An aspartate at the rim of a patch of alanines and leucines marks the binding site on this target, a helix-turn-helix transcriptional regulator from Hyphobacterium. The binder is a 94-residue minibinder. All structures and outcomes described here are computed predictions, and none has been checked by experiment.

Target sequence: MAQIIRSTEDLGAALRQARRKAGLTQMQVADALGFSHQWISEIESGKPNARIGAILEVAAALNLTLKASSVE

Starting binder sequence: MKKSKLSEKEKVRELKKFLKRVKKNPNLTKKEAFKQIKKLFKYARKYNLSYKEVKKLGSEFAKIVFRKGLLNIKLIKELWKEKRKFRKSKAKNQ

Predicted complex (target, then binder):
């Protein structure tokens, strides 16, 4: 089901949902990818200014696909 | 290279060469990437690497497979499992 992401809070919620669907804790994701548990918690809570490459890595790890479209 | 003659830095360098081969493989699949995780940690245990270095190598592996579009839930579960096992084996040896 596609979600509309307009803020870091929306993105964080989508990441949290994907992680919970995968049956993984924040610490498991952090340990696997080499991030801190705190950083994973922060991005799931909508942390601004997170590095987009790291966000995309987490999304890919959680089988969360991001699509871009222009609504005109 | 002979195992008995290598320092830890040389052993880490050998595993980084392994990672470069994975990175340069144009035909890597998700199934093969999963096998390469197991091989990476098998070598890390054989070389008795510090957990600090094993963490770095695992994270580098994750980045390689991410950039190839192959990262998935199964792979990160395996990475977590292997890092945890390595961490526990080091704790028991102390």

The starting binder meets the target with its third and fourth helices and the loop between them. Each variant is built on the running best and compared with it, and every substitution is in the binder.

## Variant 1: position 73

Were the binder to take on isoleucine 73 to glutamine, the predicted result would be a loss of binding. In the fourth helix, Ile73 rests against target Ala22, Leu62 and Asn63, and its backbone hydrogen-bonds to target Ala61. Glutamine keeps that bond and adds a backbone bond to Asn63, but packs only against Ala22. Binder Ile76, Leu79 and Trp80 also shift their contacts, so the cost may be spread along the helix. The starting design remains the running best.

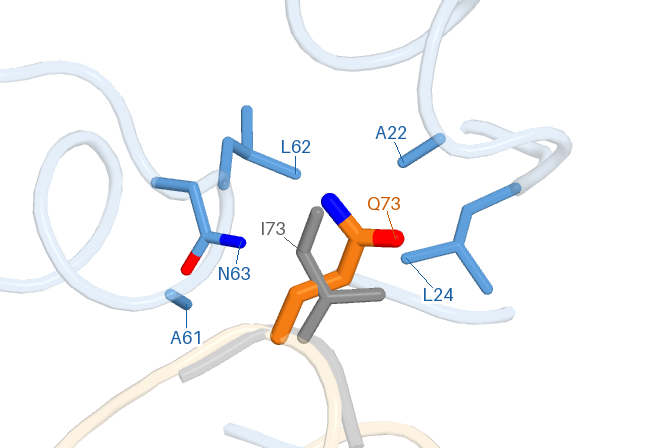
Isoleucine 73 to glutamine near target Ala22, Ala61, Leu62 and Asn63, with the old side chain gray, the new one orange and target residues blue. Dashes in these pictures mark polar contacts in a single prediction; the text counts only contacts that most of the models share.

## Variant 2: positions 59 and 80

Adding serine 59 to glycine and tryptophan 80 to valine should make binding tighter. Glycine, in the third helix, gives up the serine's hydrogen bond to the backbone of target Leu33. Valine, in the fourth, keeps the tryptophan's contact with target Gln28 but leaves target Asp31, which gains a hydrogen bond from binder Tyr51 and a salt bridge with binder Lys55. The smaller residues may let these partners approach, though neither substitution can be credited alone. Both are carried forward.

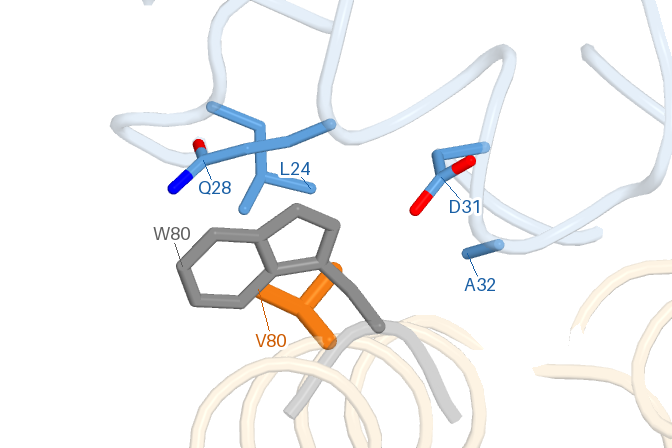
Tryptophan 80 to valine, with target Leu24, Gln28, Asp31 and Ala32.

## Variant 3: position 76

In the isoleucine 76 to leucine variant, predicted recognition of the target is better. Both side chains reach from the fourth helix to target Leu24, Leu33 and Ala61, but leucine trades target Val29 and Ala32 for Leu62. Binder Ile73 also gains a backbone hydrogen bond to target Asn63. Leucine branches farther from the backbone, which probably suits this hydrophobic hollow. The substitution joins the running best.

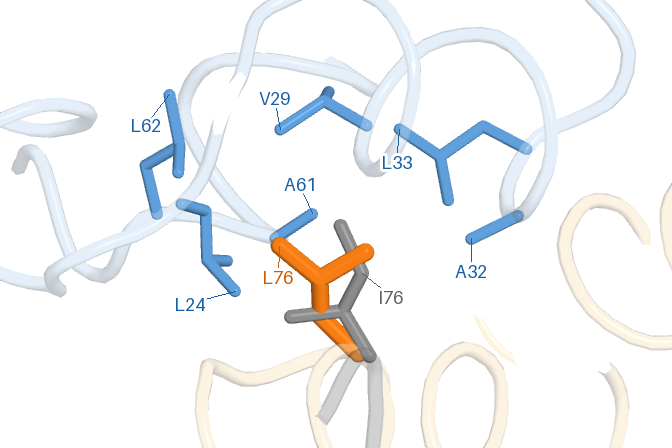
Isoleucine 76 to leucine among target Leu24, Val29, Ala32, Leu33, Ala61 and Leu62.

## Variant 4: position 73

With isoleucine 73 to glutamate, the expected result is little change in binding. Glutamate loses target Leu62 but still lies against target Ala22 and Asn63 and preserves both backbone hydrogen bonds. The Leu62 contact therefore seems dispensable here. The contacts do not clearly explain why glutamate fares better than the similar glutamine did on an earlier background. Ile73 stays.

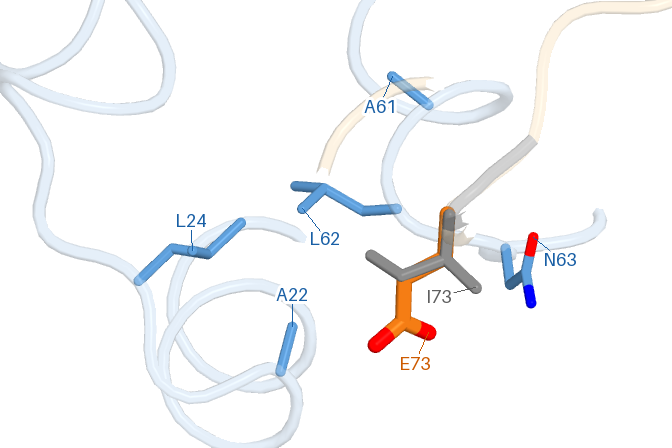
Isoleucine 73 to glutamate, with target Ala22, Ala61, Leu62 and Asn63.

## Variant 5: position 77

Introducing lysine 77 to arginine should leave binding about the same. Both long, basic side chains extend from the fourth helix to target Ala22, and arginine adds a hydrogen bond to its backbone. Such a bond may gain little if it merely replaces one to water. Lys77 is retained.

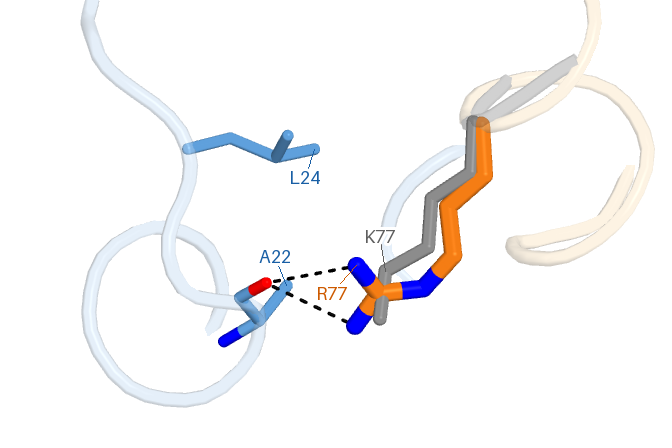
Lysine 77 to arginine beside target Ala22 and Leu24.

## Variant 6: positions 71 and 79

In the variant combining leucine 71 to valine and leucine 79 to glutamate, modelled recognition is much poorer. In the binder's loop, the shorter valine still touches target Ala60 and Ala61 but no longer reaches Glu57. Glutamate keeps the leucine's contact with target Ala32, placing a charge beside a methyl group. Binder Ile73 also loses target Ala22 and its backbone bond to Asn63. Either substitution could be responsible, and neither is kept.

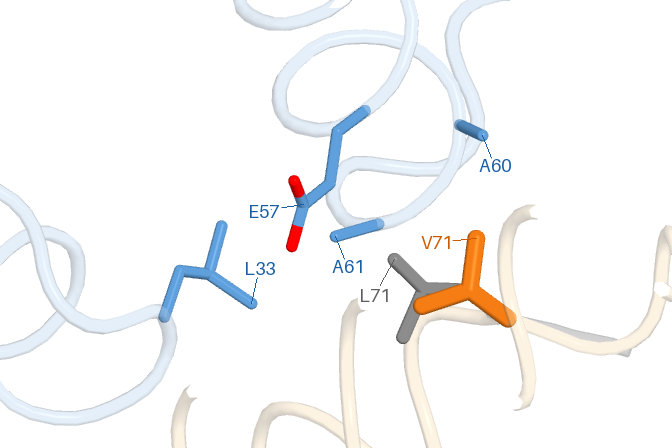
Leucine 71 to valine, with target Leu33, Glu57, Ala60 and Ala61.

## Variant 7: positions 59 and 79

Were the binder to acquire glycine 59 to tyrosine and leucine 79 to alanine, predicted binding would decline. Tyrosine presses against target Ala32, Leu33 and Gly34, which glycine only grazes, while alanine nearly withdraws from Ala32. The ring may crowd a close approach, or the leucine's packing may be missed; the pair cannot separate these explanations. The running best is unchanged.

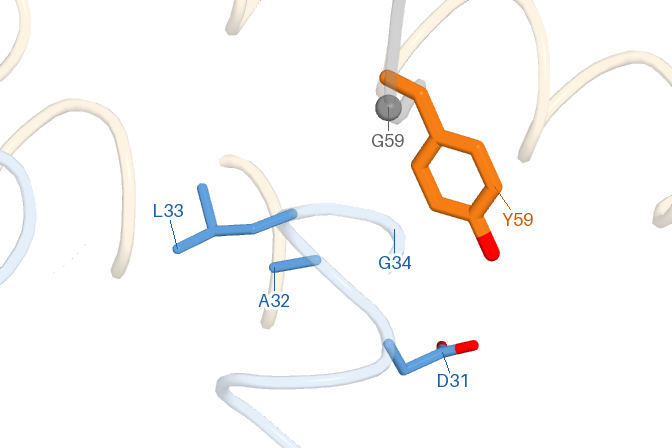
Glycine 59 to tyrosine against target Asp31, Ala32, Leu33 and Gly34.

## Variant 8: position 62

Adding alanine 62 to histidine should make binding much weaker. Binder Ala62, in the third helix, sits against target Leu33. Histidine keeps that contact and forms hydrogen bonds to the Leu33 backbone and to target Glu57, but the salt bridge between binder Lys55 and target Asp31 disappears. The larger side chain plausibly nudges the helix out of place, at a cost the new bonds cannot repay. Ala62 stays.

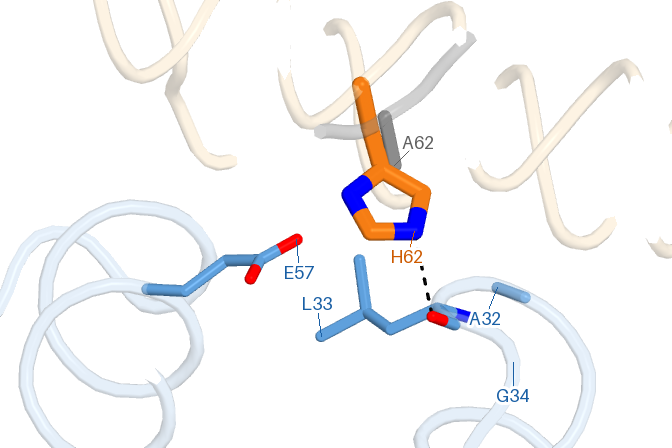
Alanine 62 to histidine, with target Ala32, Leu33, Gly34 and Glu57.

## Variant 9: position 66

In the phenylalanine 66 to tryptophan variant, recognition is predicted to be essentially intact. Late in the third helix, Phe66 covers target Leu56, Glu57 and Ala60. Tryptophan exchanges Ala60 for target Gly53, and binder Leu71 also loses Ala60. The larger ring appears to shift the packing without improving it, so Phe66 remains.

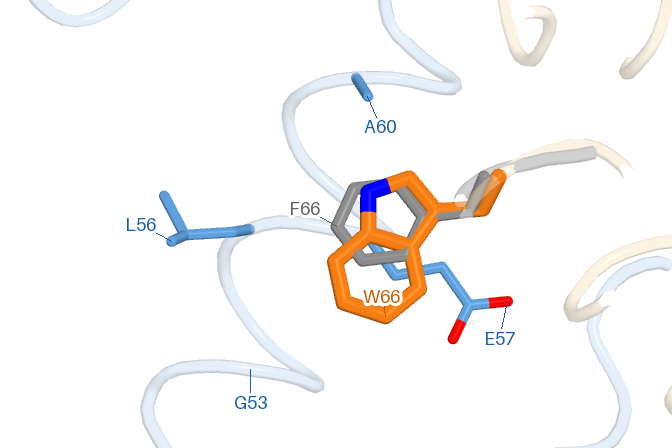
Phenylalanine 66 to tryptophan over target Gly53, Leu56, Glu57 and Ala60.

## Variant 10: positions 66 and 72

With phenylalanine 66 to histidine and asparagine 72 to serine, the computed result is almost no change in binding. Histidine retains only target Glu57, while serine, like the loop asparagine it replaces, just brushes target Ala60, Ala61 and Asn63. Binder Lys55 gains contact with target Gly34 and a hydrogen bond to the backbone of target Phe35, perhaps offsetting the lost packing. Neither substitution is adopted.

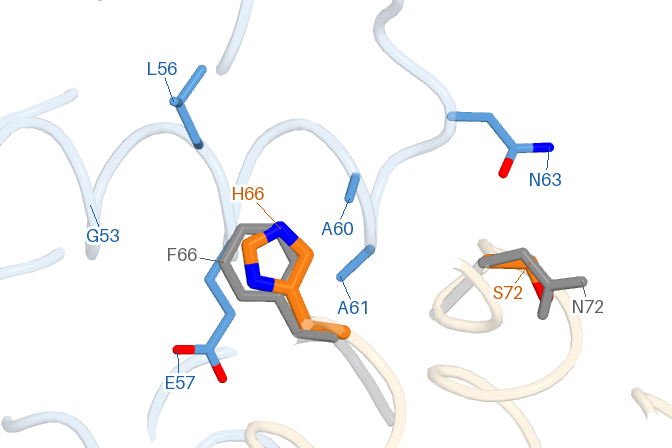
Phenylalanine 66 to histidine and asparagine 72 to serine, with target Leu56, Glu57, Ala60, Ala61 and Asn63.

## Variant 11: positions 72 and 73

Introducing asparagine 72 to serine and isoleucine 73 to tryptophan should weaken binding greatly. Serine again makes only glancing contact. Tryptophan loses target Leu62 but keeps target Ala22, Asn63 and both backbone bonds, just as the tolerated glutamate does, so the contacts do not explain the drop. The ring's bulk is a reasonable suspect, although tryptophan is not tested alone. Both substitutions are discarded.

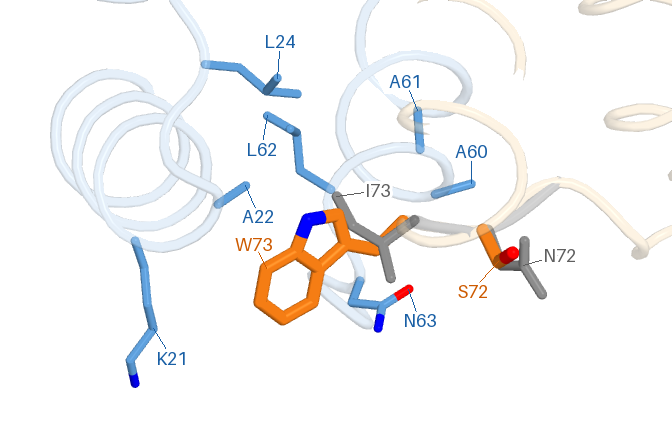
Asparagine 72 to serine and isoleucine 73 to tryptophan near target Ala22, Ala60, Ala61, Leu62 and Asn63.

## Variant 12: positions 77 and 79

In the variant with lysine 77 to leucine and leucine 79 to proline, predicted recognition is far poorer. The original residues touch target Ala22 and Ala32, respectively, but the variant cannot be placed reliably on the target, so its contacts are unknown. Proline lacks the backbone amide hydrogen that a helix needs and may distort the fourth helix, though the leucine could also contribute. The running best stands.

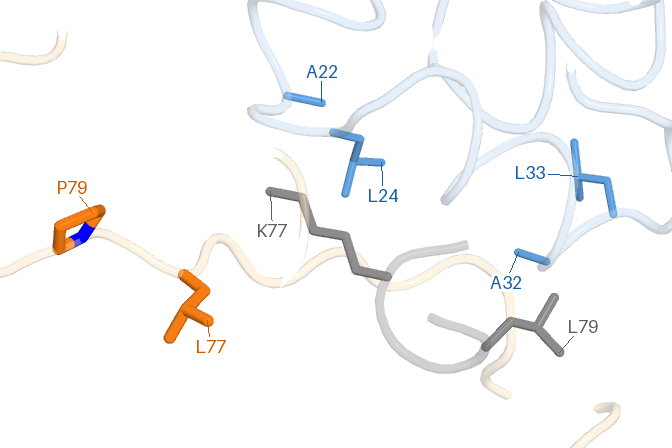
Lysine 77 to leucine and leucine 79 to proline, overlaid on the earlier design's pose, with target Ala22, Leu24, Ala32 and Leu33.

## Variant 13: position 73

Were the binder to take on isoleucine 73 to proline, a loss of binding would be expected. Proline nestles against target Ala61, Leu62 and Asn63, but leaves target Ala22 and forms neither backbone hydrogen bond. Its nitrogen cannot donate such a bond, which probably accounts for part of the loss. Ile73 is kept.

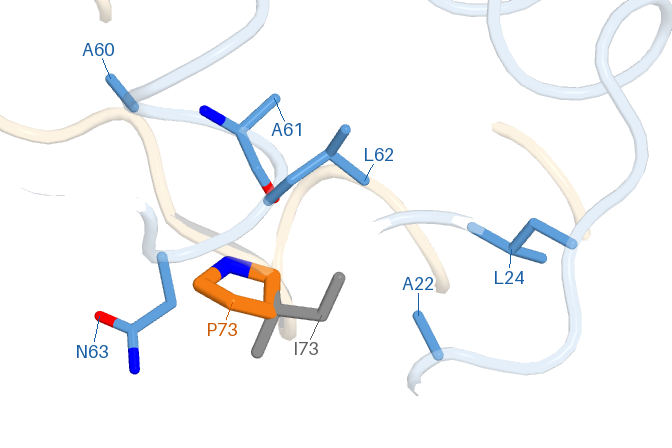
Isoleucine 73 to proline, with target Ala22, Ala61, Leu62 and Asn63.

## Variant 14: position 83

Adding lysine 83 to threonine should tighten binding. From the fourth helix, Lys83 lies against target Asp31 and Ala32 and hydrogen-bonds to the Asp31 backbone. Threonine scarcely reaches either, while binder Val80 gains contact with target Leu24. Shortening the side chain may let the helix settle, though the contacts explain the gain only partly. The substitution is carried forward.

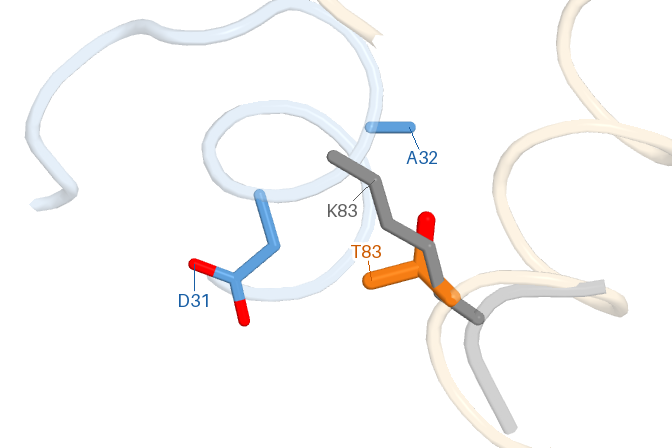
Lysine 83 to threonine beside target Asp31 and Ala32.

## Variant 15: position 58

In the glycine 58 to arginine variant, modelled recognition is much poorer. Gly58, in the third helix, only skims target Ala32. Arginine packs there and engages target Asp31 through a salt bridge and a hydrogen bond to its backbone. Binder Arg87 also pairs with Asp31, while binder Lys55 loses it. The new pairings seem a poor exchange for the original one, perhaps because arginine crowds the helix. Gly58 stays.

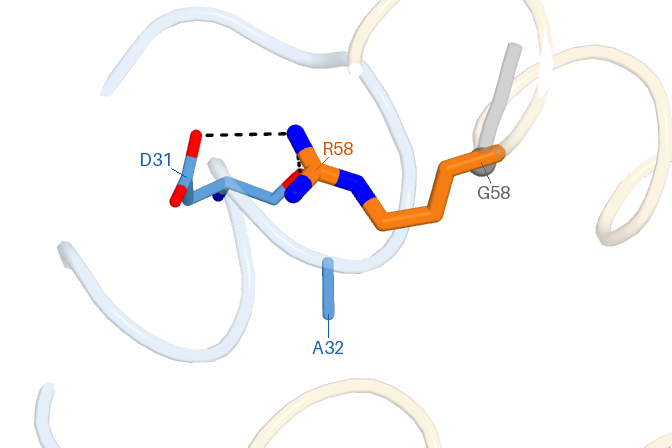
Glycine 58 to arginine, with target Asp31 and Ala32.

## Variant 16: positions 66 and 71

With phenylalanine 66 to arginine and leucine 71 to methionine, the predicted result is a large loss of binding. Arginine leaves target Leu56 and Ala60 for Leu33 and Phe35, hydrogen-bonds to the Leu33 backbone and forms a salt bridge with target Glu57. Methionine keeps target Ala61 but trades Glu57 for Leu33. Binder Lys63 loses its own bridge to Glu57, and the bonds from binder Tyr51 to target Asp31 and binder Ile73 to target Asn63 vanish. This suggests a broad rearrangement, attributable to neither substitution alone, and both are dropped.

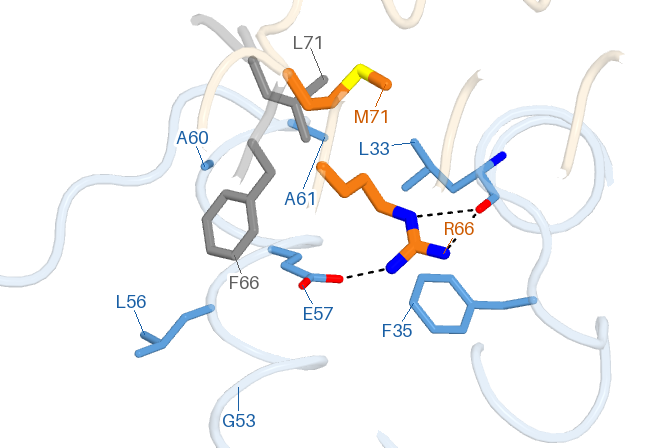
Phenylalanine 66 to arginine and leucine 71 to methionine, with target Leu33, Phe35, Leu56, Glu57, Ala60 and Ala61.

## The final design and the target's preferences

The best design overall is variant 14, which carries serine 59 to glycine, isoleucine 76 to leucine, tryptophan 80 to valine and lysine 83 to threonine. It is predicted to bind far better than the starting design, and its interface is modelled with confidence.

Final binder sequence: MKKSKLSEKEKVRELKKFLKRVKKNPNLTKKEAFKQIKKLFKYARKYNLSYKEVKKLGGEFAKIVFRKGLLNIKLLKELVKETRKFRKSKAKNQ

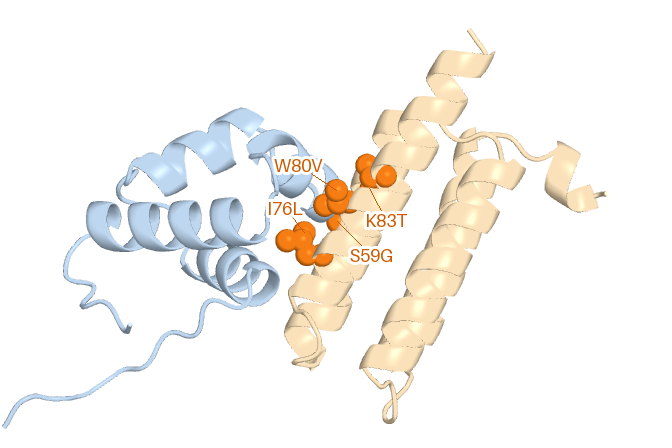
The final complex, with the target pale blue, the binder pale orange and the side chains that differ from the start as orange spheres.

The predictions favor an aliphatic core, with binder Leu76 among target Leu24, Leu33, Ala61 and Leu62, flanked by binder Leu71, Ile73 and Val80. Position 73 does best with isoleucine or glutamate, with its backbone bonded to target Ala61 and Asn63. Position 66 accepts several aromatic rings, and position 77 either lysine or arginine. At the rim, the target's acids are served by binder Tyr51 and Lys55 at Asp31, and by binder Lys63 at Glu57.

Near target Asp31 to Gly34, the predictions favor small residues at binder positions 58, 59, 62 and 83. They disfavor proline in the fourth helix, and bulky side chains that add hydrogen bonds or salt bridges while displacing existing ones. Binder Leu71 and Leu79 are safest left in place, although the evidence for each comes only from paired substitutions.